# Reading a minibinder interface on a cupin protein, swap by swap

An arginine sits on one strand of this site, offering a positive charge beside a tyrosine, with leucines, phenylalanines, a proline and an acidic tail making up much of the surrounding surface. The target is a Cupin type-2 domain-containing protein, and the binder was an 82-residue minibinder that met it with three strands. All structures and outcomes here came from comparing computed models, and none was measured.

Target sequence: MSTEIGGKELKVIHGTQDPSTTTQTRGMTRKPGIDSNTVGASKIWLGHVTCDPNTLGPPHHHGEAETAAYVLKGQIRVYFGEDFKEFVDAGPGDFIFVPAHMPHIEGNVTGEPAEAVLSRGPDNIVINLDE

Starting binder: MTVRRNGDLFEVVFFEVVEVGKDKMFLPVISVMTLEETEKEFDKAIAEVPKKSKNPELQKKAIKILKEKKAEAVKKMKELLQ

Here is the predicted structure of the unmutated complex.
Amino acid sequence: MSTEIGGKELKVIHGTQDPSTTTQTRGMTRKPGIDSNTVGASKIWLGHVTCDPNTLGPPHHHGEAETAAYVLKGQIRVYFGEDFKEFVDAGPGDFIFVPAHMPHIEGNVTGEPAEAVLSRGPDNIVINLDE
Amino acid sequence: MTVRRNGDLFEVVFFEVVEVGKDKMFLPVISVMTLEETEKEFDKAIAEVPKKSKNPELQKKAIKILKEKKAEAVKKMKELLQ
Repeated sequence: MSTEIGGKELKVIHGTQDPSTTTQTRGMTRKPGIDSNTVGASKIWLGHVTCDPNTLGPPHHHGEAETAAYVLKGQIRVYFGEDFKEFVDAGPGDFIFVPAHMPHIEGNVTGEPAEAVLSRGPDNIVINLDE
Repeated sequence: MTVRRNGDLFEVVFFEVVEVGKDKMFLPVISVMTLEETEKEFDKAIAEVPKKSKNPELQKKAIKILKEKKAEAVKKMKELLQ
């Protein structure tokens, strides 16, 4: 029986084993789970994010990548639109979609921690507008 | 710029692109902080301007905008505290 397809194996990435945890913004931690480095994925990225209370990230977009999020805990706010005047709020069980190229700011404006699963296709592309 | 009261904190979302010729600079101030901490965020943004560009005309324009927006934010936050 083949254990590989196209040079890729069926794998479990255990949440406690990833040494590549990154914190790109004070109060936010993003852990990759499925990506090119962990499993050789070429078309999807999937990770976990935690966000401390009263925390907003920098303005950014994802280039060609589309972003999906599923909120596990707390509330996530996403600012968008002209001068980032618009926003949406998502709570546990909600899905968030961010189109490719769309500038946005996300975070947690509540007094309680938030958590979400985060996915991007084709890869984890982050383009900060302040860089 | 958005300034909203959130309990003892203020949600401040400011973002602007400044251009001089072909040179440009992004001016973000984005925070959920106290009034005093927000003032410091604007001061940090102002201090960062010379590090982001060597174009003196762009630096002047960026600093002017940030100082104006800082004053506007402080005024709004004080109004919201009343």

Each design was built on the current lead, initially the starting binder, and compared with it. Every swap was in the binder.

## 1. P28T

Binder Pro28, on the third strand, rested against target Pro59 and Asp130. Per the model, binding moved upward after P28T, and this design became the current lead.

Thr28 only grazed those two residues, but contacts appeared elsewhere: binder Thr2 met target Lys85, binder Arg4 hydrogen-bonded to the backbone of that lysine, and binder Val32 reached target Val109. Threonine suits a strand better than proline does, so the sheet may have settled more comfortably against the target.

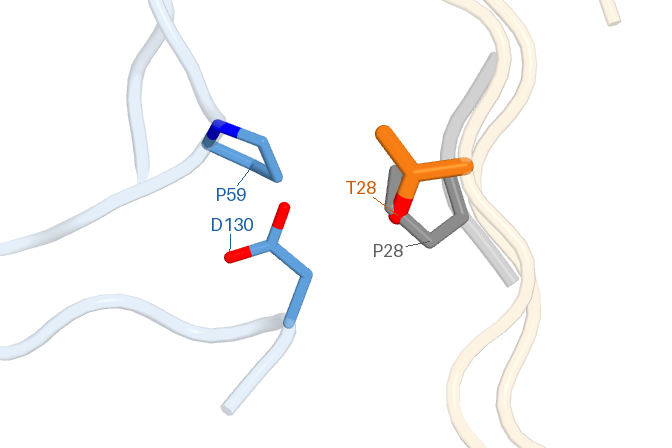
P28T beside target Pro59 and Asp130, with the old side chain in gray, the new one in orange and target residues in blue. Only one of the repeated predictions is pictured each time, with dashes for its possible hydrogen bonds; the description keeps to bonds found in a majority of the models.

## 2. E11L

Binder Glu11, on the second strand, formed a salt bridge with target Arg77, hydrogen-bonded to Tyr79 and leaned on Val109. As a variant of the current lead, E11L was predicted to be a far weaker binder.

The model found no dependable placement for it. Leucine can neither pair with a charge nor accept a hydrogen bond through its side chain, which probably explains the loss.

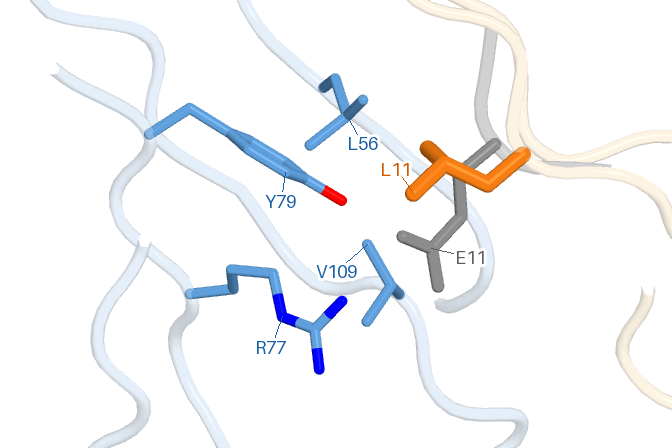
E11L with target Leu56, Arg77, Tyr79 and Val109.

## 3. F26W

Binder Phe26, on the third strand, lay against the target's tail at Leu129, Asp130 and Glu131. With F26W in the binder, predicted affinity fell sharply.

No convincing complex emerged, so there were no new contacts to read. The larger indole may have been hard to accommodate beside the tail.

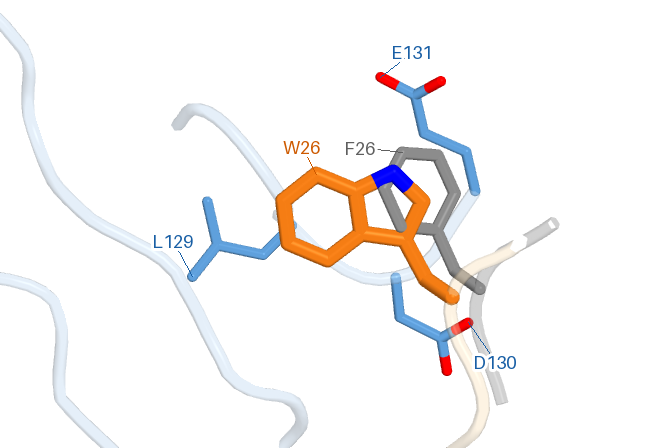
F26W with target Leu129, Asp130 and Glu131.

## 4. L9N+F26I

Binder Leu9, on the second strand, touched target Asn54, while binder Phe26 covered the tail. Modelled binding after L9N+F26I moved downward relative to the current lead.

Asn9 hydrogen-bonded to target Asn54, but Ile26 retained only target Asp130, and binder Phe15 lost its own contact with that aspartate. Thinner packing at the tail may have outweighed the new bond, although neither swap was tried alone.

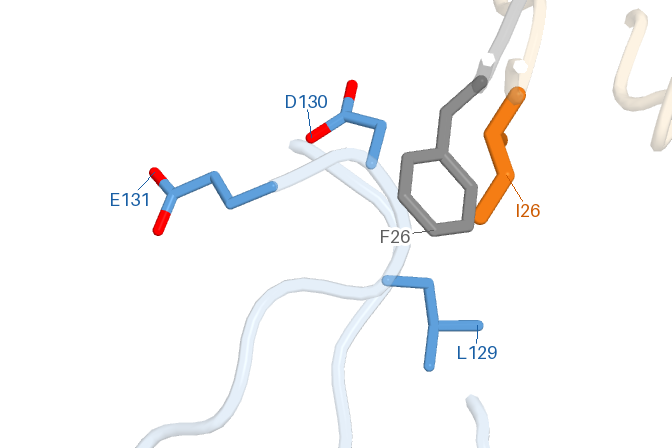
F26I with target Leu129, Asp130 and Glu131.

## 5. V12Y+V32H

Binder Val12, on the second strand, only brushed target Leu56, whereas binder Val32, on the third, nestled among target Asn54, Leu56 and Val109. The V12Y+V32H variant was computed to be a much weaker binder.

Its position on the target was uncertain. A larger, polar histidine could fit poorly between leucine and valine, but the added bulk of Tyr12 could also have been responsible.

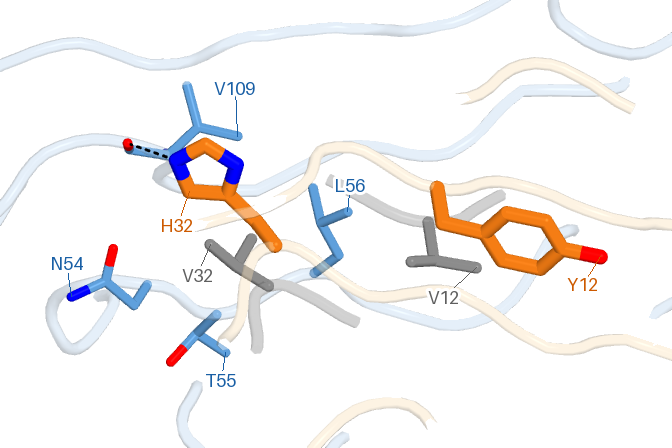
V12Y+V32H with target Asn54, Thr55, Leu56 and Val109.

## 6. I30F

Binder Ile30, on the third strand, sat on a hydrophobic patch of target Leu56, Pro59 and Ile105, and made a backbone hydrogen bond to target Arg26. When the binder carried I30F, its expected affinity dropped steeply.

The model could not seat this design reliably. Both residues are hydrophobic, so shape was the likelier problem: a broad, flat ring cannot fill the same space as a compact, branched chain.

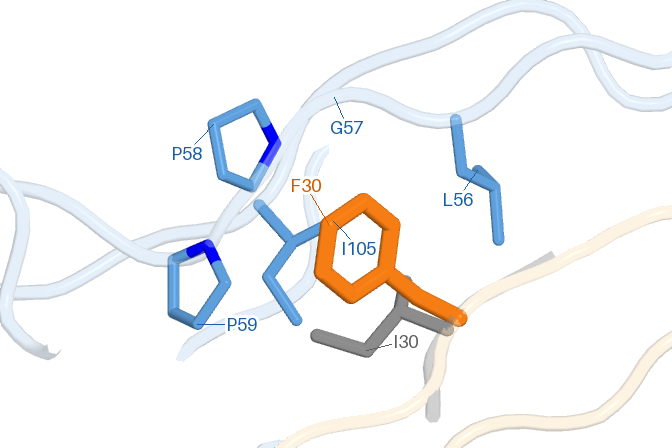
I30F with target Leu56, Gly57, Pro58, Pro59 and Ile105.

## 7. R4D+E11L

Binder Arg4, on the first strand, hydrogen-bonded to the backbone of target Lys85 and lay against Phe87. Binder Glu11 engaged target Arg77, Tyr79 and Val109. In the model, binding after R4D+E11L moved far downward.

No trustworthy arrangement resulted. Aspartate lacks arginine's reach and hydrogen-bond donors, but E11L had been very costly alone, so this showed only that R4D did not rescue it.

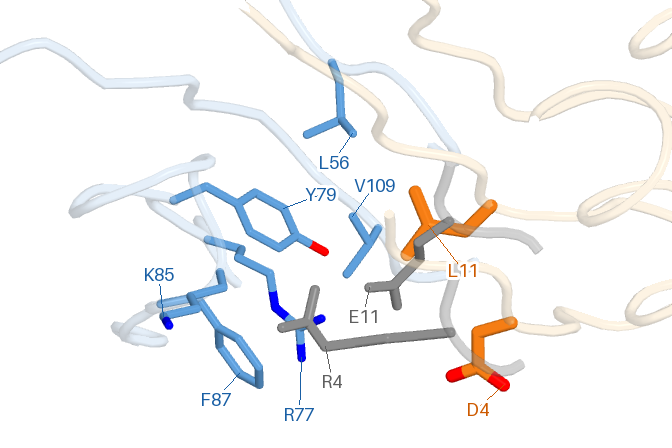
R4D+E11L with target Leu56, Arg77, Tyr79, Lys85, Phe87 and Val109.

## 8. E11T+F26K

This design replaced binder Glu11, the partner of target Arg77 and Tyr79, and binder Phe26, which lay along the tail. Against the current lead, E11T+F26K was a weaker binder in the prediction.

Thr11 touched target Tyr79 without the salt bridge or hydrogen bond. Lys26 lay against target Leu129 and Asp130 and hydrogen-bonded to the Leu129 backbone, but formed no salt bridge with the acidic tail. Binder Arg4 also lost its bond to target Lys85. Removing the glutamate plausibly contributed, though the two effects could not be separated.

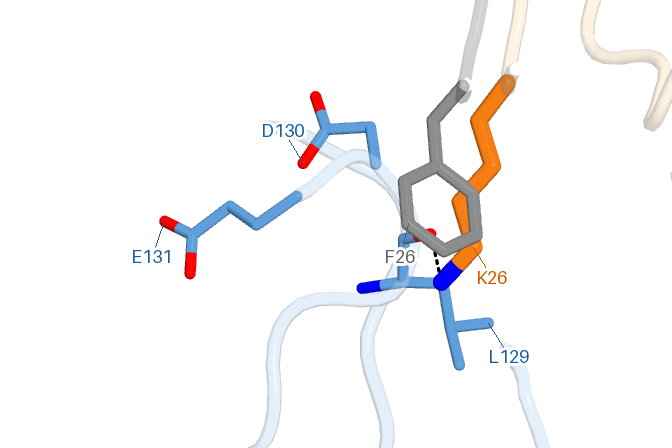
F26K with target Leu129, Asp130 and Glu131.

## 9. E11I+F15L

Binder Phe15, on the second strand, spanned target Pro59, Phe84, Leu129 and Asp130, while binder Glu11 held target Arg77 and Tyr79. With E11I+F15L, computed affinity fell a long way.

The complex was too uncertain to interpret. Isoleucine removed the charge pairing, and leucine may have been too small to bridge the loops that the ring had reached. Either change could have been enough.

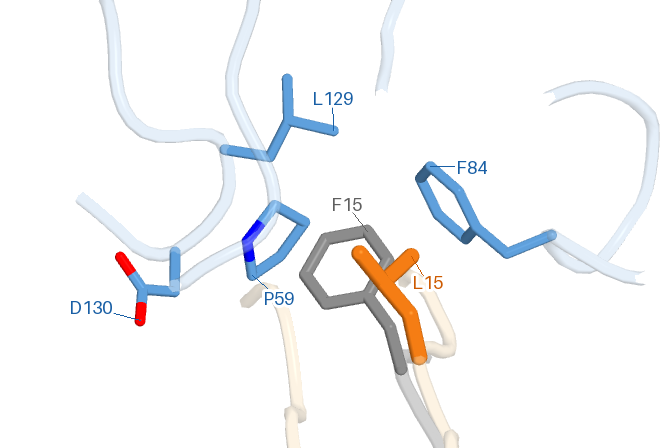
F15L with target Pro59, Phe84, Leu129 and Asp130.

## 10. N6L

Binder Asn6, on the first strand, hydrogen-bonded to the backbone of target Val109. Per the model, binding after N6L moved steeply downward.

No reliable docking remained. Leucine is close to asparagine in size but has no side-chain amide, which suggests that the exposed target backbone needed a polar partner here.

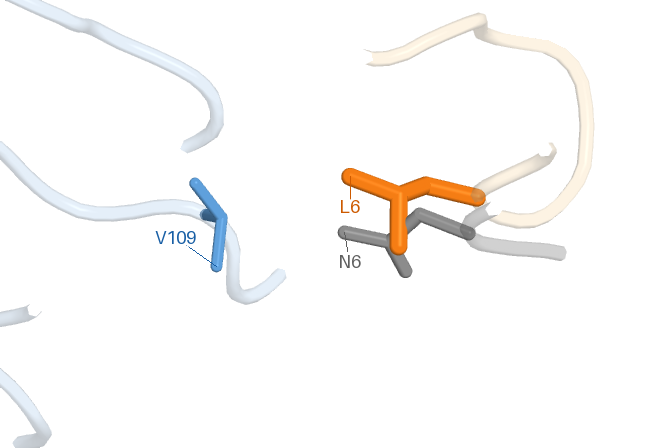
N6L with target Val109.

## 11. F26M

The ring of binder Phe26, in contact with target Leu129, Asp130 and Glu131, gave way to a flexible methionine. The F26M variant was predicted to bind far more weakly than the current lead.

Met26 kept target Leu129 and Asp130 but not Glu131. Binder Thr28 gained contact with target Pro59 and Asp130, including a hydrogen bond to the latter. Meanwhile, binder Thr2 and Arg4 let go of target Lys85, and binder Phe15 left target Asp130. The binder may have shifted as a whole, though these mixed changes hardly account for so large a drop.

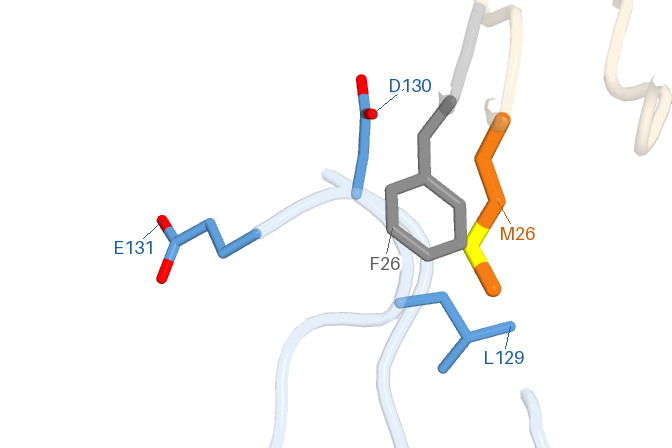
F26M with target Leu129, Asp130 and Glu131.

## 12. I30Y

Binder Ile30 covered target Leu56, Pro59 and Ile105, with a backbone hydrogen bond to Arg26. Once the binder carried I30Y, its modelled affinity fell.

Tyr30 lay along target Leu56, Gly57, Pro58 and Pro59, giving up Ile105 and the Arg26 bond. Binder Thr28 picked up target Pro59 and a hydrogen bond to Asp130, while binder Phe15 and Phe26 lost target Asp130 and Glu131, respectively. As with phenylalanine, a ring apparently fitted this patch less well than isoleucine. Why tyrosine cost less was unclear.

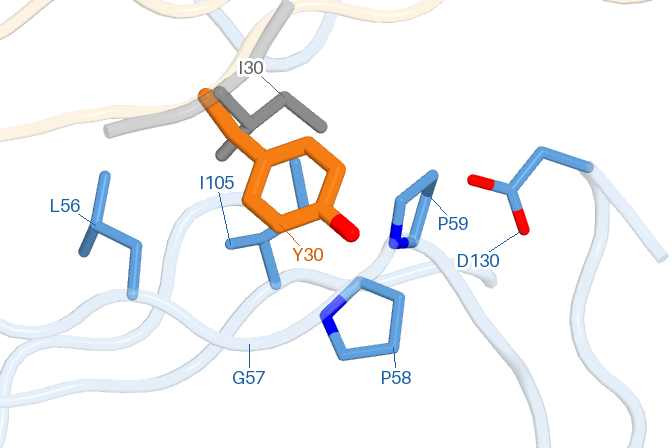
I30Y with target Leu56, Gly57, Pro58, Pro59, Ile105 and Asp130.

## 13. F26Y+T28V

Binder Phe26 rested on the target's tail, and binder Thr28 made only glancing contact with target Pro59 and Asp130. Computed binding after F26Y+T28V moved far below that of the current lead.

The model settled on no clear complex. Chemically these were modest changes, adding a hydroxyl at one position and trading a hydroxyl for a methyl at the other. Without contacts to inspect, the cause stayed open.

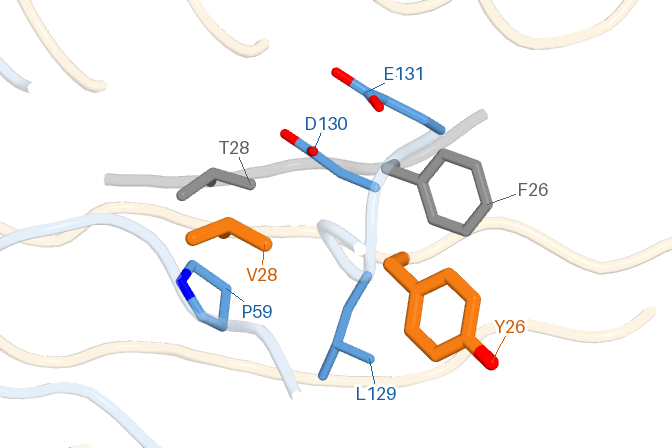
F26Y+T28V with target Pro59, Leu129, Asp130 and Glu131.

## 14. V17R+S31G

Binder Val17, on the second strand, had no consistent target contact, and binder Ser31, on the third, just skimmed target Leu56. The V17R+S31G variant was predicted to be a stronger binder, and both swaps joined P28T in the current lead.

Arg17 likewise found no lasting partner, Gly31 still only skimmed target Leu56, and binder Arg4 lost its bond to the target Lys85 backbone. The contacts did not explain the gain. Long-range attraction to the target's acidic residues or a more pliable strand might have helped, but neither swap was isolated.

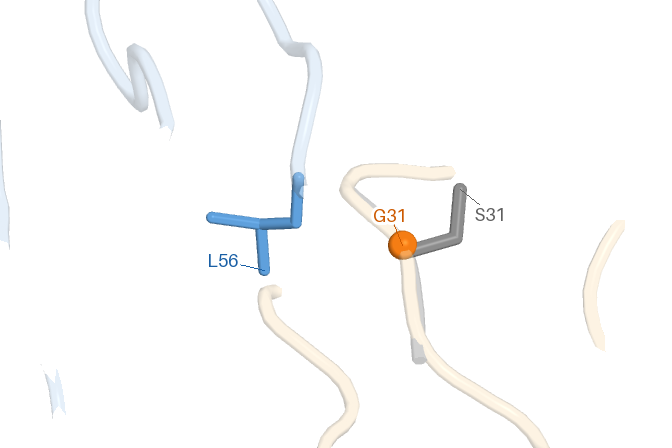
S31G with target Leu56.

## 15. F26P

In the new lead, binder Phe26 touched target Leu129 and Asp130. With F26P in the binder, predicted affinity rose, and the swap was carried forward.

Pro26 sat against target Asp130 and Glu131. Binder Arg17 now hydrogen-bonded to the backbone of target Leu129, and binder Thr28 met target Asp130. Binder Arg4 regained its bond to target Lys85 and no longer sat near the like charge of target Arg77. A compact, rigid proline may have let the tail approach Arg17. The earlier swaps at this position lacked V17R+S31G, so the benefit might depend on that background.

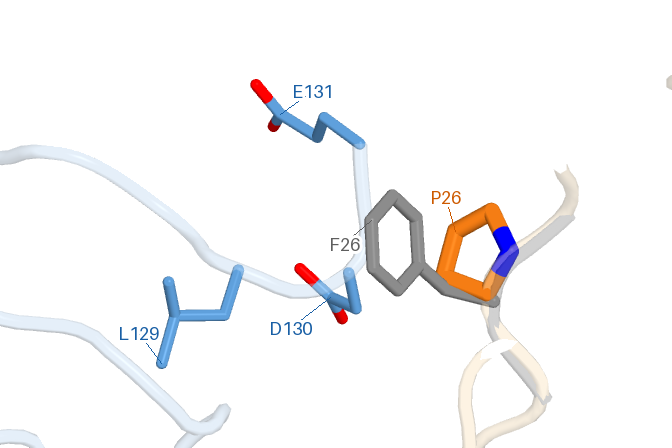
F26P with target Leu129, Asp130 and Glu131.

## 16. R4W+V32E

Binder Arg4 engaged the target's Lys85 backbone and Phe87, while binder Val32 sat among target Asn54, Leu56 and Val109. According to the model, binding after R4W+V32E moved sharply downward.

No credible bound structure came out. Glutamate would have put a charge against hydrophobic side chains, and tryptophan may have been unable to reproduce arginine's bond to the backbone. The share of each was unknown.

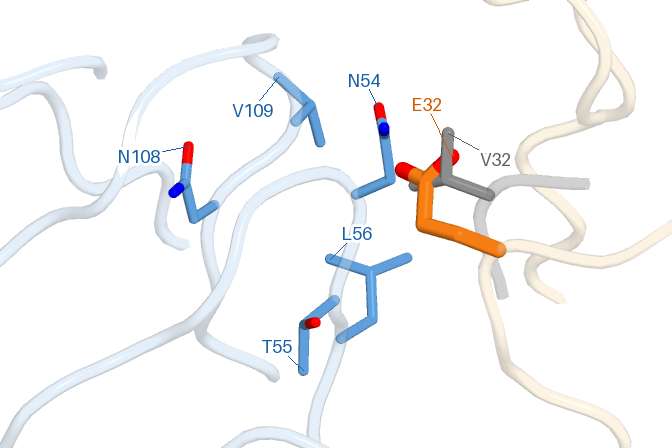
V32E with target Asn54, Thr55, Leu56, Asn108 and Val109.

## 17. E11Y

Binder Glu11 still paired with target Arg77, hydrogen-bonded to Tyr79 and touched Val109. As a variant of the current lead, E11Y was expected to be a far weaker binder.

Its placement was unresolved. Tyrosine can form hydrogen bonds, but it is bulky and neutral. Every design lacking this glutamate lost ground, which points to a preference for a negative charge opposite target Arg77.

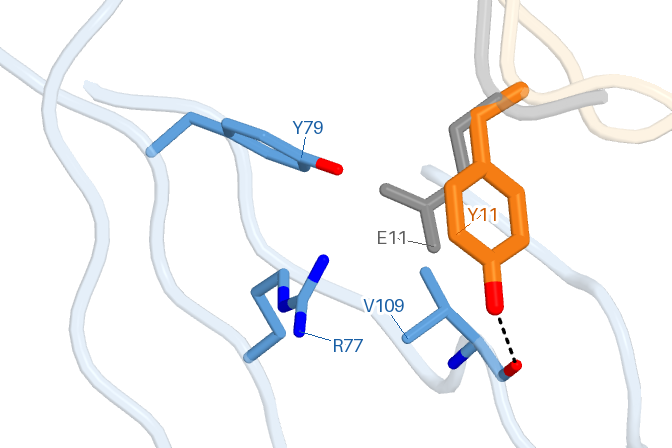
E11Y with target Arg77, Tyr79 and Val109.

## 18. V32A

Binder Val32 contacted target Asn54, Leu56 and Val109. When the binder carried V32A, its computed affinity fell.

Ala32 reached only target Asn54, and binder Thr28 slipped off target Asp130. Valine's two methyl groups probably supplied hydrophobic contact that alanine was too short to make.

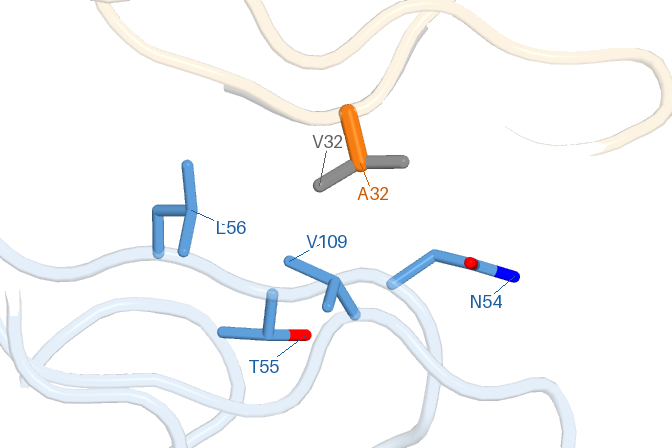
V32A with target Asn54, Thr55, Leu56 and Val109.

## What this target wants from a binder

The best design overall was number 15, carrying V17R+F26P+P28T+S31G. It was predicted to bind far better than the start, with a confidently modelled interface.

Final binder: MTVRRNGDLFEVVFFERVEVGKDKMPLTVIGVMTLEETEKEFDKAIAEVPKKSKNPELQKKAIKILKEKKAEAVKKMKELLQ

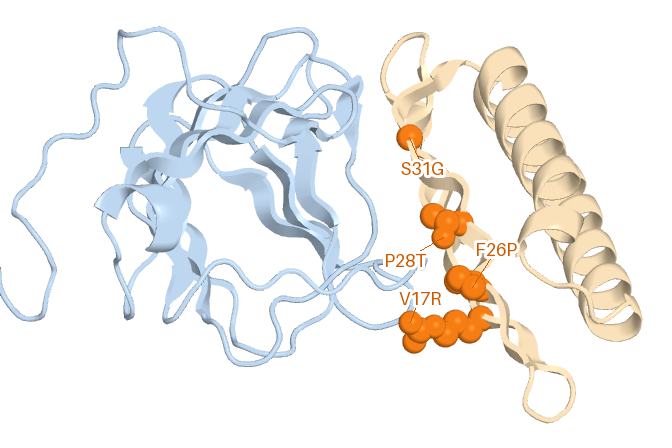
The whole final complex, with the target in pale blue, the binder in pale orange and the side chains that differ from the start as orange spheres.

The predictions favored two polar anchors on the binder: glutamate at 11, facing target Arg77 and Tyr79, and asparagine at 6, facing the target Val109 backbone. They also favored branched hydrophobic residues around target Leu56, with binder Ile30 extending to target Pro59 and Ile105, and binder Val32 to target Val109. Binder Phe15 spanned the target's loops and binder Arg4 held the target Lys85 backbone, though neither was swapped alone.

Near the target's acidic tail, the models preferred a compact proline at binder position 26 and threonine over proline at 28, along with Arg17 and Gly31, which were only tested as a pair. They disfavored neutral replacements at 11, leucine at 6, aromatic rings at 30, alanine at 32, and tryptophan or methionine at 26.